# Reshaping a nanobody's interface with RraB

The starting design is a 124-residue nanobody lying across the strands and adjoining loops of RraB, a ribonuclease E inhibitor from Alphaproteobacteria. Nothing here is measured: structures and binding effects alike are computational predictions.

Target: MTTPAGSLPDYPDDEDGKALRNIALSGSDMSRPMVVDFAIDASSKSIALACLAAIEDAGFEGQLYQDEDDQRWAVYVAIRMIAEYDGIMRTQKILGELVADHGGTPDGWGTFGNVDGAQ

Starting binder: QVQLVESGGGLVQAGDSLRLACAASGIDTKGYIMGWFRQAPGKEREYIARILGSSDVTYYADSVKGRYTISRDNAKNTAYLQMNSLKPEDTANYYCAAYPPPKRDLKDGNLVYWGQGTQVTVSS

A model of the two together, with the target as the first chain:
């Protein structure tokens, strides 16, 4: 059999697994890349700037963000990747390790998916 | 009830510019990530750009970087896509999409709203 993943993975029953299940059920091809936005929370602008520098030094594309409603700071990291559970968890861990010494904390992720255009 | 309505498509010549709009109702776009996708006949839908709804934080696919600009007008609840230096290979149906900002709590999952599309045709 040449179809290595003919059915959806059995995603864990946590918040990350629920999100992946919903992305798949909405029509995304989970075997193909999509752009995933990862958020890093920072308690101040100076922490966010240090996190951004560490993220960019590691070769990731990061951007500084301040929420206009609550004035909180964040760094958003856009990564084109296959959105497998282990990959999502590893990426959050990598980003967390890059920013931990600077006071940053992973704060979730999201994506539009890669919705299949075939009918 | 959420609705995204694209407008501004049409027939243009190679090298022309065009501006698409995505007018939203049922959500406050300030609280959402807004994006643009395109789909040429017989091809898969292509992600091209997104903007965080409350800021100038943007992302662009390599195929359009430097030629396309995504923007927003929160007072009009509208996202825009400025397309410059258009090429025949940019011919596609262009879709607007929106999803809530990333948060640890994804209780309702990663729900994405889609528009119906607006056609852009670039002739040589």

Numbering is sequential along each chain, not an antibody scheme. Target F112 sits among binder I33, F37, Y47, R50, A97, Y99 and V112, while binder R50 and Y99 also engage target D37. CDR2 covers target Q63, Y65 and Y76, and CDR3 reaches the target helix bearing A19 and I23. All mutations are in the binder, and each variant is built on and compared with the reference, the best design so far.

## G35R+P102G

Binder G35 grazes target F112, and binder P102 rests on target Y76 and W109. Within the binder, this change greatly decreases predicted affinity. No reliable pose emerges. Arginine may crowd the phenylalanine, or glycine may loosen CDR3.

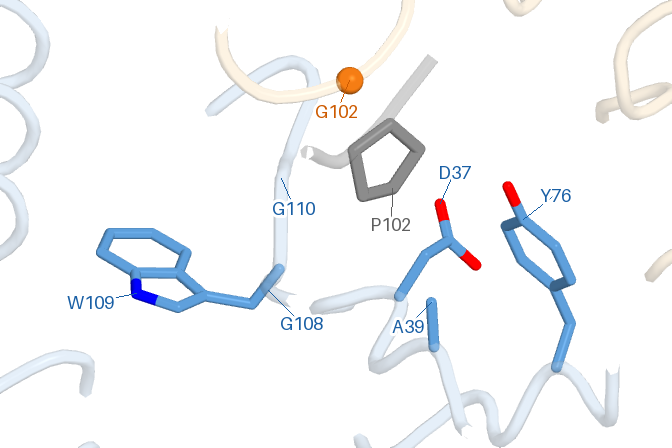
P102G overlaid on the earlier pose, with the old side chain gray, the new orange, and target residues, including Y76 and W109, blue. Each close-up shows one of several predicted models, with close polar atoms joined by dashes; the text goes by what most predictions agree on, which may be fewer bonds.

## G35D+D108N

Binder G35 and D108 only brush target F112 and N22, respectively. As a result of these mutations, predicted affinity falls sharply. The binder cannot be placed with confidence. Burying a carboxylate beside an aromatic ring is a plausible cost, though D108N may contribute.

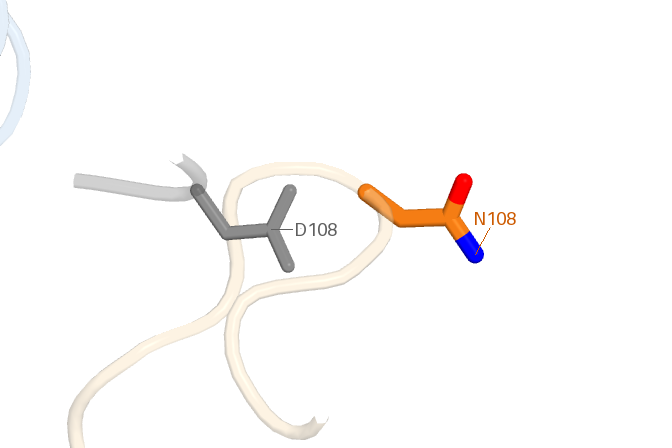
D108N overlaid on the earlier pose, with no target residue close enough to draw.

## S55M+R104Y

Binder S55 has no consistent partner, while R104 leans on target D107. This pair tends to leave modelled binding alone and is not kept. M55 finds no partner either. Y104 stays against D107 and hydrogen-bonds to it through the main chain, which needs no particular side chain.

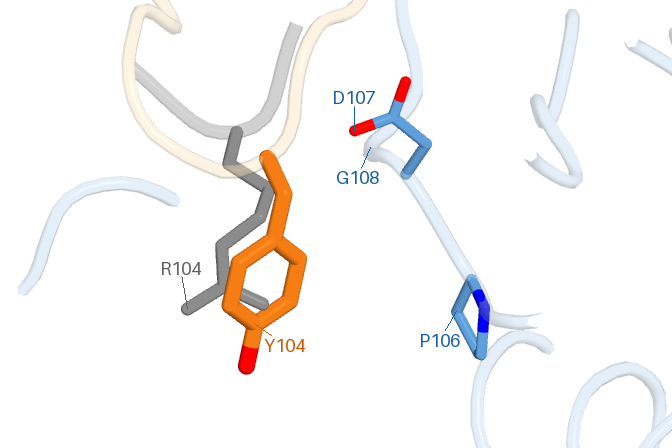
R104Y beside target P106, D107 and G108.

## A97K+G109A

Binder A97 sits against target F112, and binder G109 skims target A19 and N22. The double change greatly lowers computed affinity. There is no dependable pose to inspect, but a long, charged lysine probably fits poorly where a methyl group met the ring.

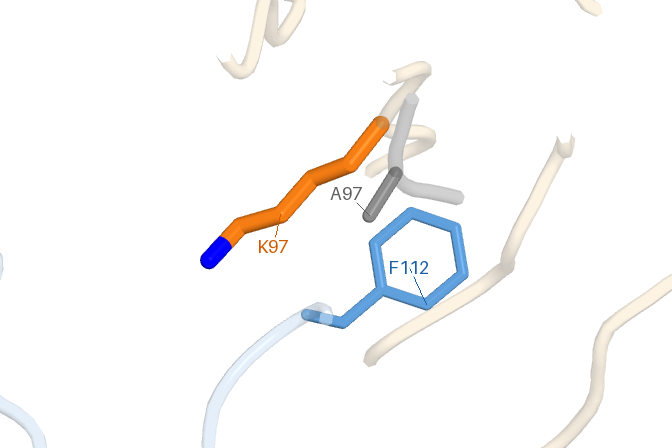
A97K beside target F112.

## Y99R

Binder Y99 hydrogen-bonds to target D37 and the target G110 backbone, and lies along target G110, T111 and F112. With Y99R, predicted affinity increases, and this variant becomes the reference. Arginine keeps the packing, gives up the backbone bond and forms a salt bridge with D37. A second positive charge at that carboxylate, alongside binder R50, likely explains the gain.

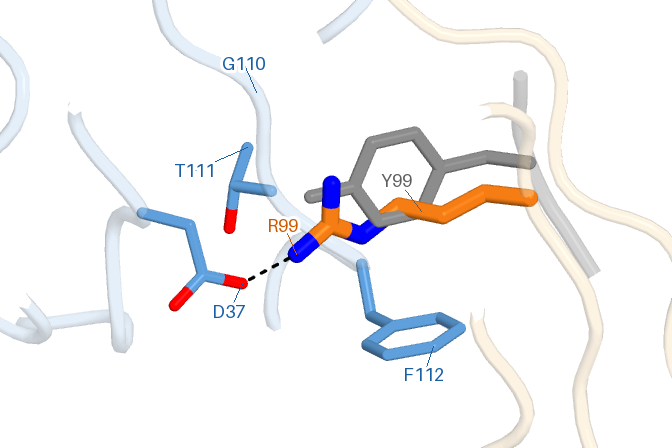
Y99R with target D37, G110, T111 and F112.

## G31I+T58S

Binder G31 makes no lasting contact, and the T58 backbone hydrogen-bonds to target Q63. These mutations tend to leave predicted binding where it is, so the reference stands. I31 now touches target D69, a poor partner for a hydrocarbon. S58 keeps the main-chain bond, apparently without needing threonine's methyl.

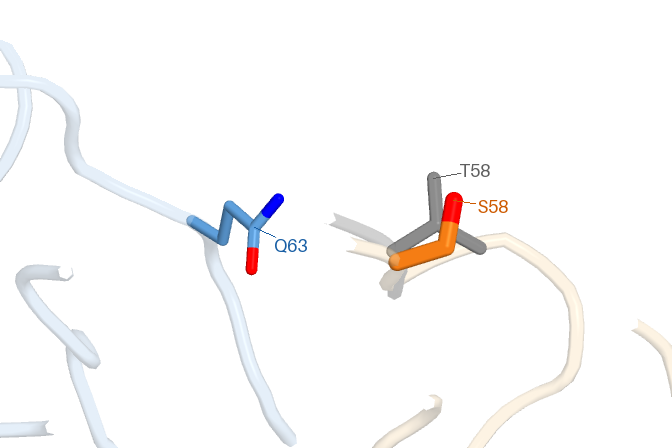
T58S beside target Q63.

## V57P

Binder V57 rests on target Q63. The change to proline does not appreciably alter predicted affinity and is set aside. P57 hardly reaches Q63, binder Y59 leaves target A78, and binder N110 loses its bond to target T111. A new hydrogen bond from binder S54 to target E68 may compensate.

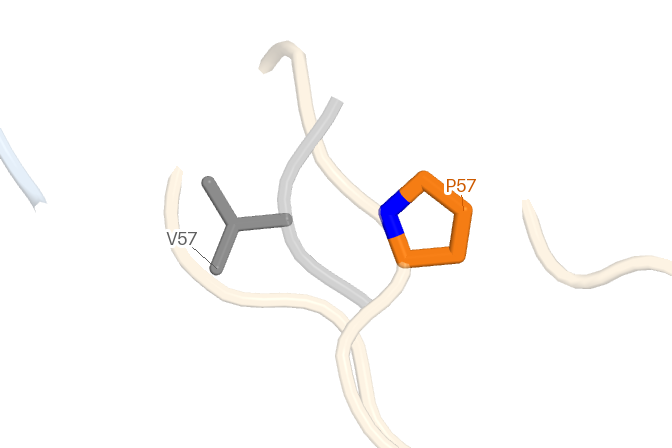
V57P, with the old binder overlaid on the new pose and no target residue close enough to draw.

## K30R

Binder K30 lies against target E68. After K30R, computed affinity holds, and lysine stays. Arginine keeps the charge but finds no stable partner. Binder S54 gains a hydrogen bond to E68 while binder R50 loses one to target Q63, perhaps an even trade.

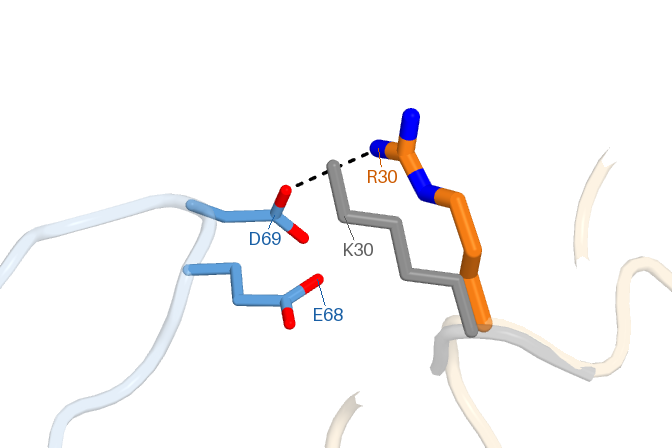
K30R with target E68 and D69.

## P101L

Binder P101 just reaches target Y76. Leucine here tends to leave modelled binding unchanged and is not carried forward. L101 settles against target Y65 and Y76, and the binder G109 backbone bonds to target N22. The contacts do not explain why nothing is gained.

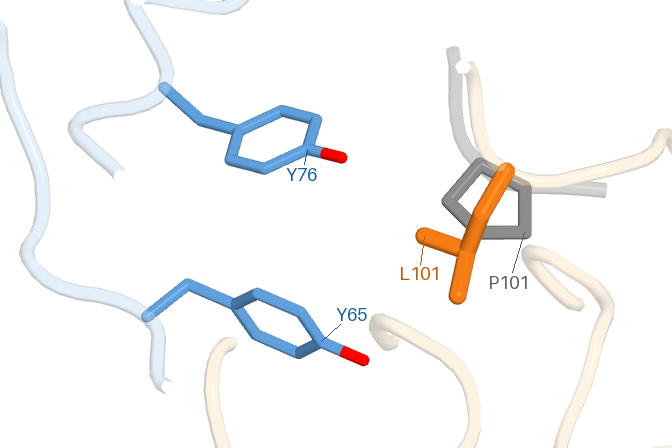
P101L with target Y65 and Y76.

## G35F

Binder G35, at the edge of target F112, now changes alone. Phenylalanine greatly decreases predicted affinity. No convincing pose remains. Since aromatic, basic and acidic replacements all accompany large losses, the likely problem is space: glycine leaves room for the target's ring.

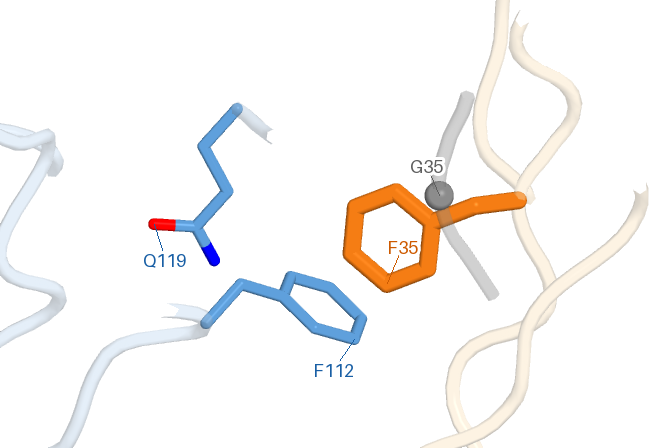
G35F with target F112 and Q119.

## G53A+N110W

Binder G53 grazes target Y65. Binder N110 touches target I23 and G110 and bonds to the target T111 backbone. With both mutations, expected affinity holds, and neither is kept.

The A53 backbone bonds to Y65, while W110 trades the T111 bond for packing on target A19, N22 and I23. Binder K30 gains a salt bridge to target D69, and binder S54 bonds to target E68 and D69. The lost bond, and binder Y59 leaving target V35, may offset these additions.

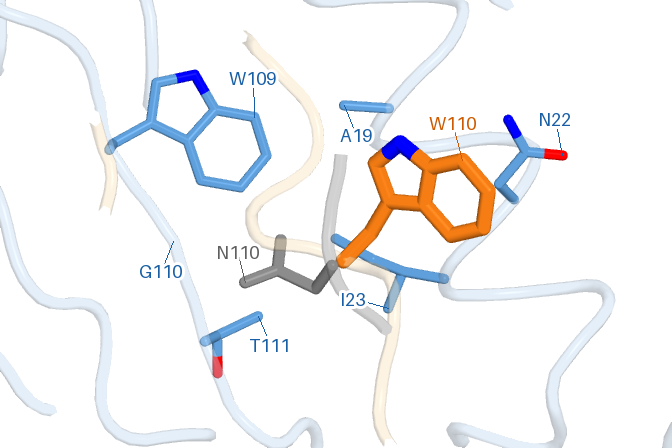
N110W with target A19, N22, I23 and T111.

## Y59Q+A97Y

Binder Y59 covers target V35 and A78, and binder A97 abuts target F112. Together these mutations tend to worsen predicted binding severely. The pose becomes uncertain. As with lysine, bulk at position 97 may obstruct F112, although losing the Y59 ring could also matter.

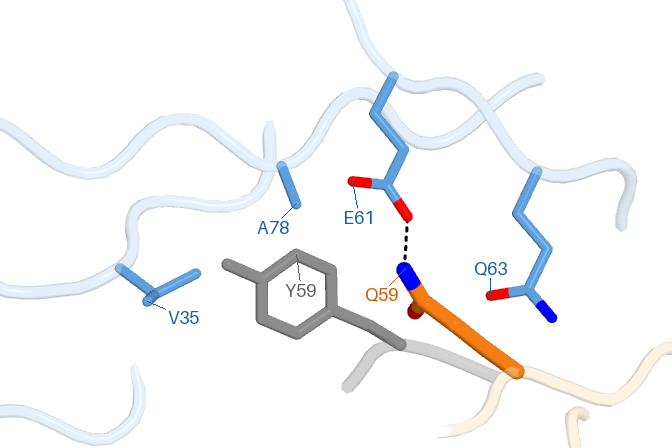
Y59Q with target V35, E61, Q63 and A78.

## N110D+V112Y

Binder N110 contacts target I23, G110 and T111, while binder V112 flanks target F112. This change sharply decreases modelled affinity. D110 has no steady contact, whereas Y112 stays on F112 and bonds to the T111 backbone. Aspartate lacks asparagine's side-chain hydrogen-bond donor and is costly to bury, making it a suspect, but neither mutation is isolated.

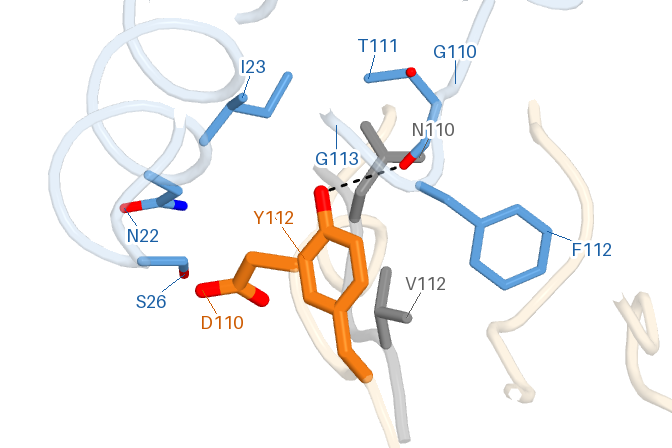
N110D+V112Y with target I23, G110, T111 and F112.

## L52F+N110Y

Binder L52 lies on target Y65 and Y76, and binder N110 spans target I23, G110 and T111. As a result of L52F+N110Y, predicted affinity increases, and both join Y99R in the reference.

F52 meets the same two tyrosines, now with an aromatic ring. Y110 packs against target N22, I23, S26, T111 and F112 and hydrogen-bonds to the backbone of target F112 and G113. Tyrosine may suit this site by combining helix packing, as tryptophan does, with backbone bonding, as asparagine does. Elsewhere, binder K30 and R72 form salt bridges with target D69 and E68, respectively, and binder S54 pairs backbones with E68. The credit cannot be divided between the two mutations.

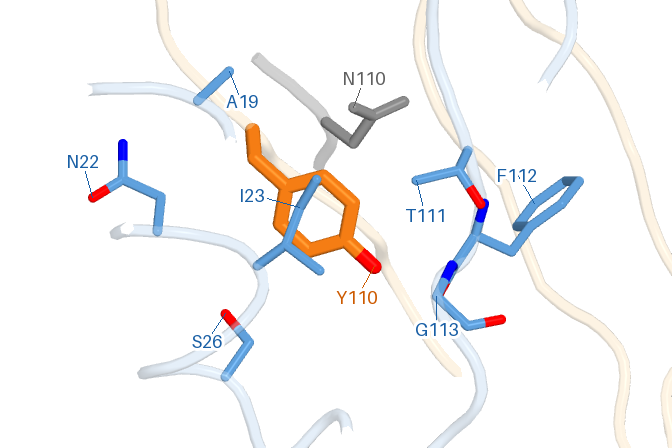
N110Y with target N22, I23, S26, F112 and G113.

## K30R+V57P

Binder K30 now forms a salt bridge with target D69, and binder V57 contacts target Q63 and Y65. This pair tends to worsen computed binding greatly and is dropped.

P57 keeps both neighbours, but R30 disengages. Binder R72 loses its bridge to target E68, binder S54 swaps its backbone pairing with E68 for another hydrogen bond, and binder S55 leaves Y65. Each mutation alone is neutral on the earlier reference, so either their combination or the newer contact network probably makes them costly.

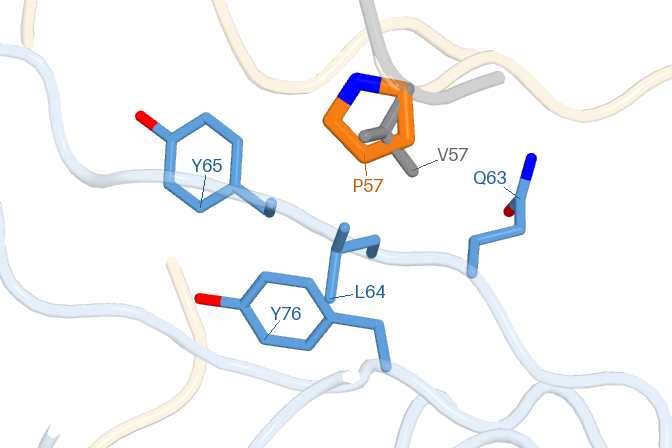
V57P with target Q63, L64, Y65 and Y76.

## S55L+V57P

Binder S55 touches target Y65 and bonds to the target Q66 backbone, while binder V57 rests on target Q63 and Y65. The change greatly decreases predicted affinity, so the reference stands.

L55 packs against target L64, Y65 and W73 but loses the hydrogen bond. P57 leaves Y65, binder R99 leaves target G110, and binder S54 again loses its backbone pairing with target E68, despite bonding to it another way. A distorted CDR2 is a reasonable inference, though either mutation could be responsible.

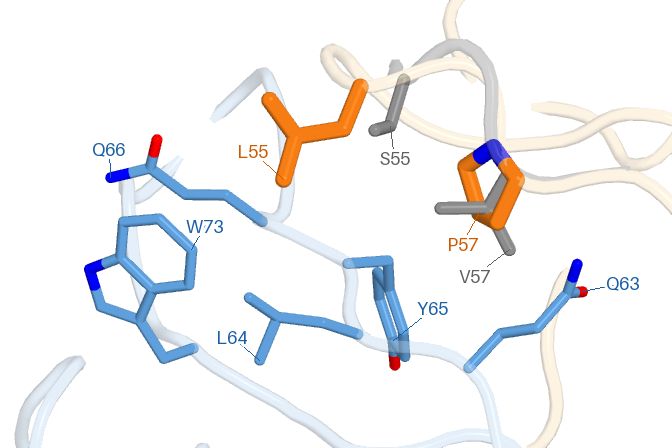
S55L+V57P, with the old binder overlaid on the new pose, near target Q63, L64, Y65, Q66 and W73.

## The final design: L52F+Y99R+N110Y

The best design carries these three mutations. Its modelled interface is confident, and it is predicted to bind far better than the start.

Final binder: QVQLVESGGGLVQAGDSLRLACAASGIDTKGYIMGWFRQAPGKEREYIARIFGSSDVTYYADSVKGRYTISRDNAKNTAYLQMNSLKPEDTANYYCAARPPPKRDLKDGYLVYWGQGTQVTVSS

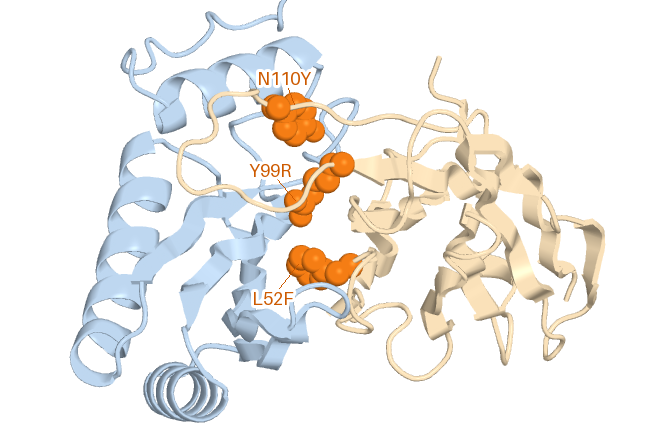
The whole final complex, target pale blue and binder pale orange, with the side chains of L52F, Y99R and N110Y as orange spheres.

## What RraB wants from a binder

The predictions favor a roomy, largely hydrophobic pocket for target F112, lined by binder I33, F37, Y47 and V112, with glycine at 35 and probably a small residue at 97. Target D37 favors positive partners, binder R50 and R99; Y99R is the only gain traced to a single mutation.

They also favor, as a pair, binder F52 against target Y65 and Y76, and binder Y110 reaching both the target helix and the nearby loop backbone. Along target Q63 to D69, they support keeping binder S54, S55 and V57 for hydrogen bonding and packing, with binder K30 and R72 facing the acids.

The changes to avoid are added bulk or charge at binder 35 and, less certainly, bulk at 97, aspartate at 110, and proline at 57 alongside other mutations facing that same stretch. Extra contacts alone, as from binder I31 or L101, bring no predicted gain.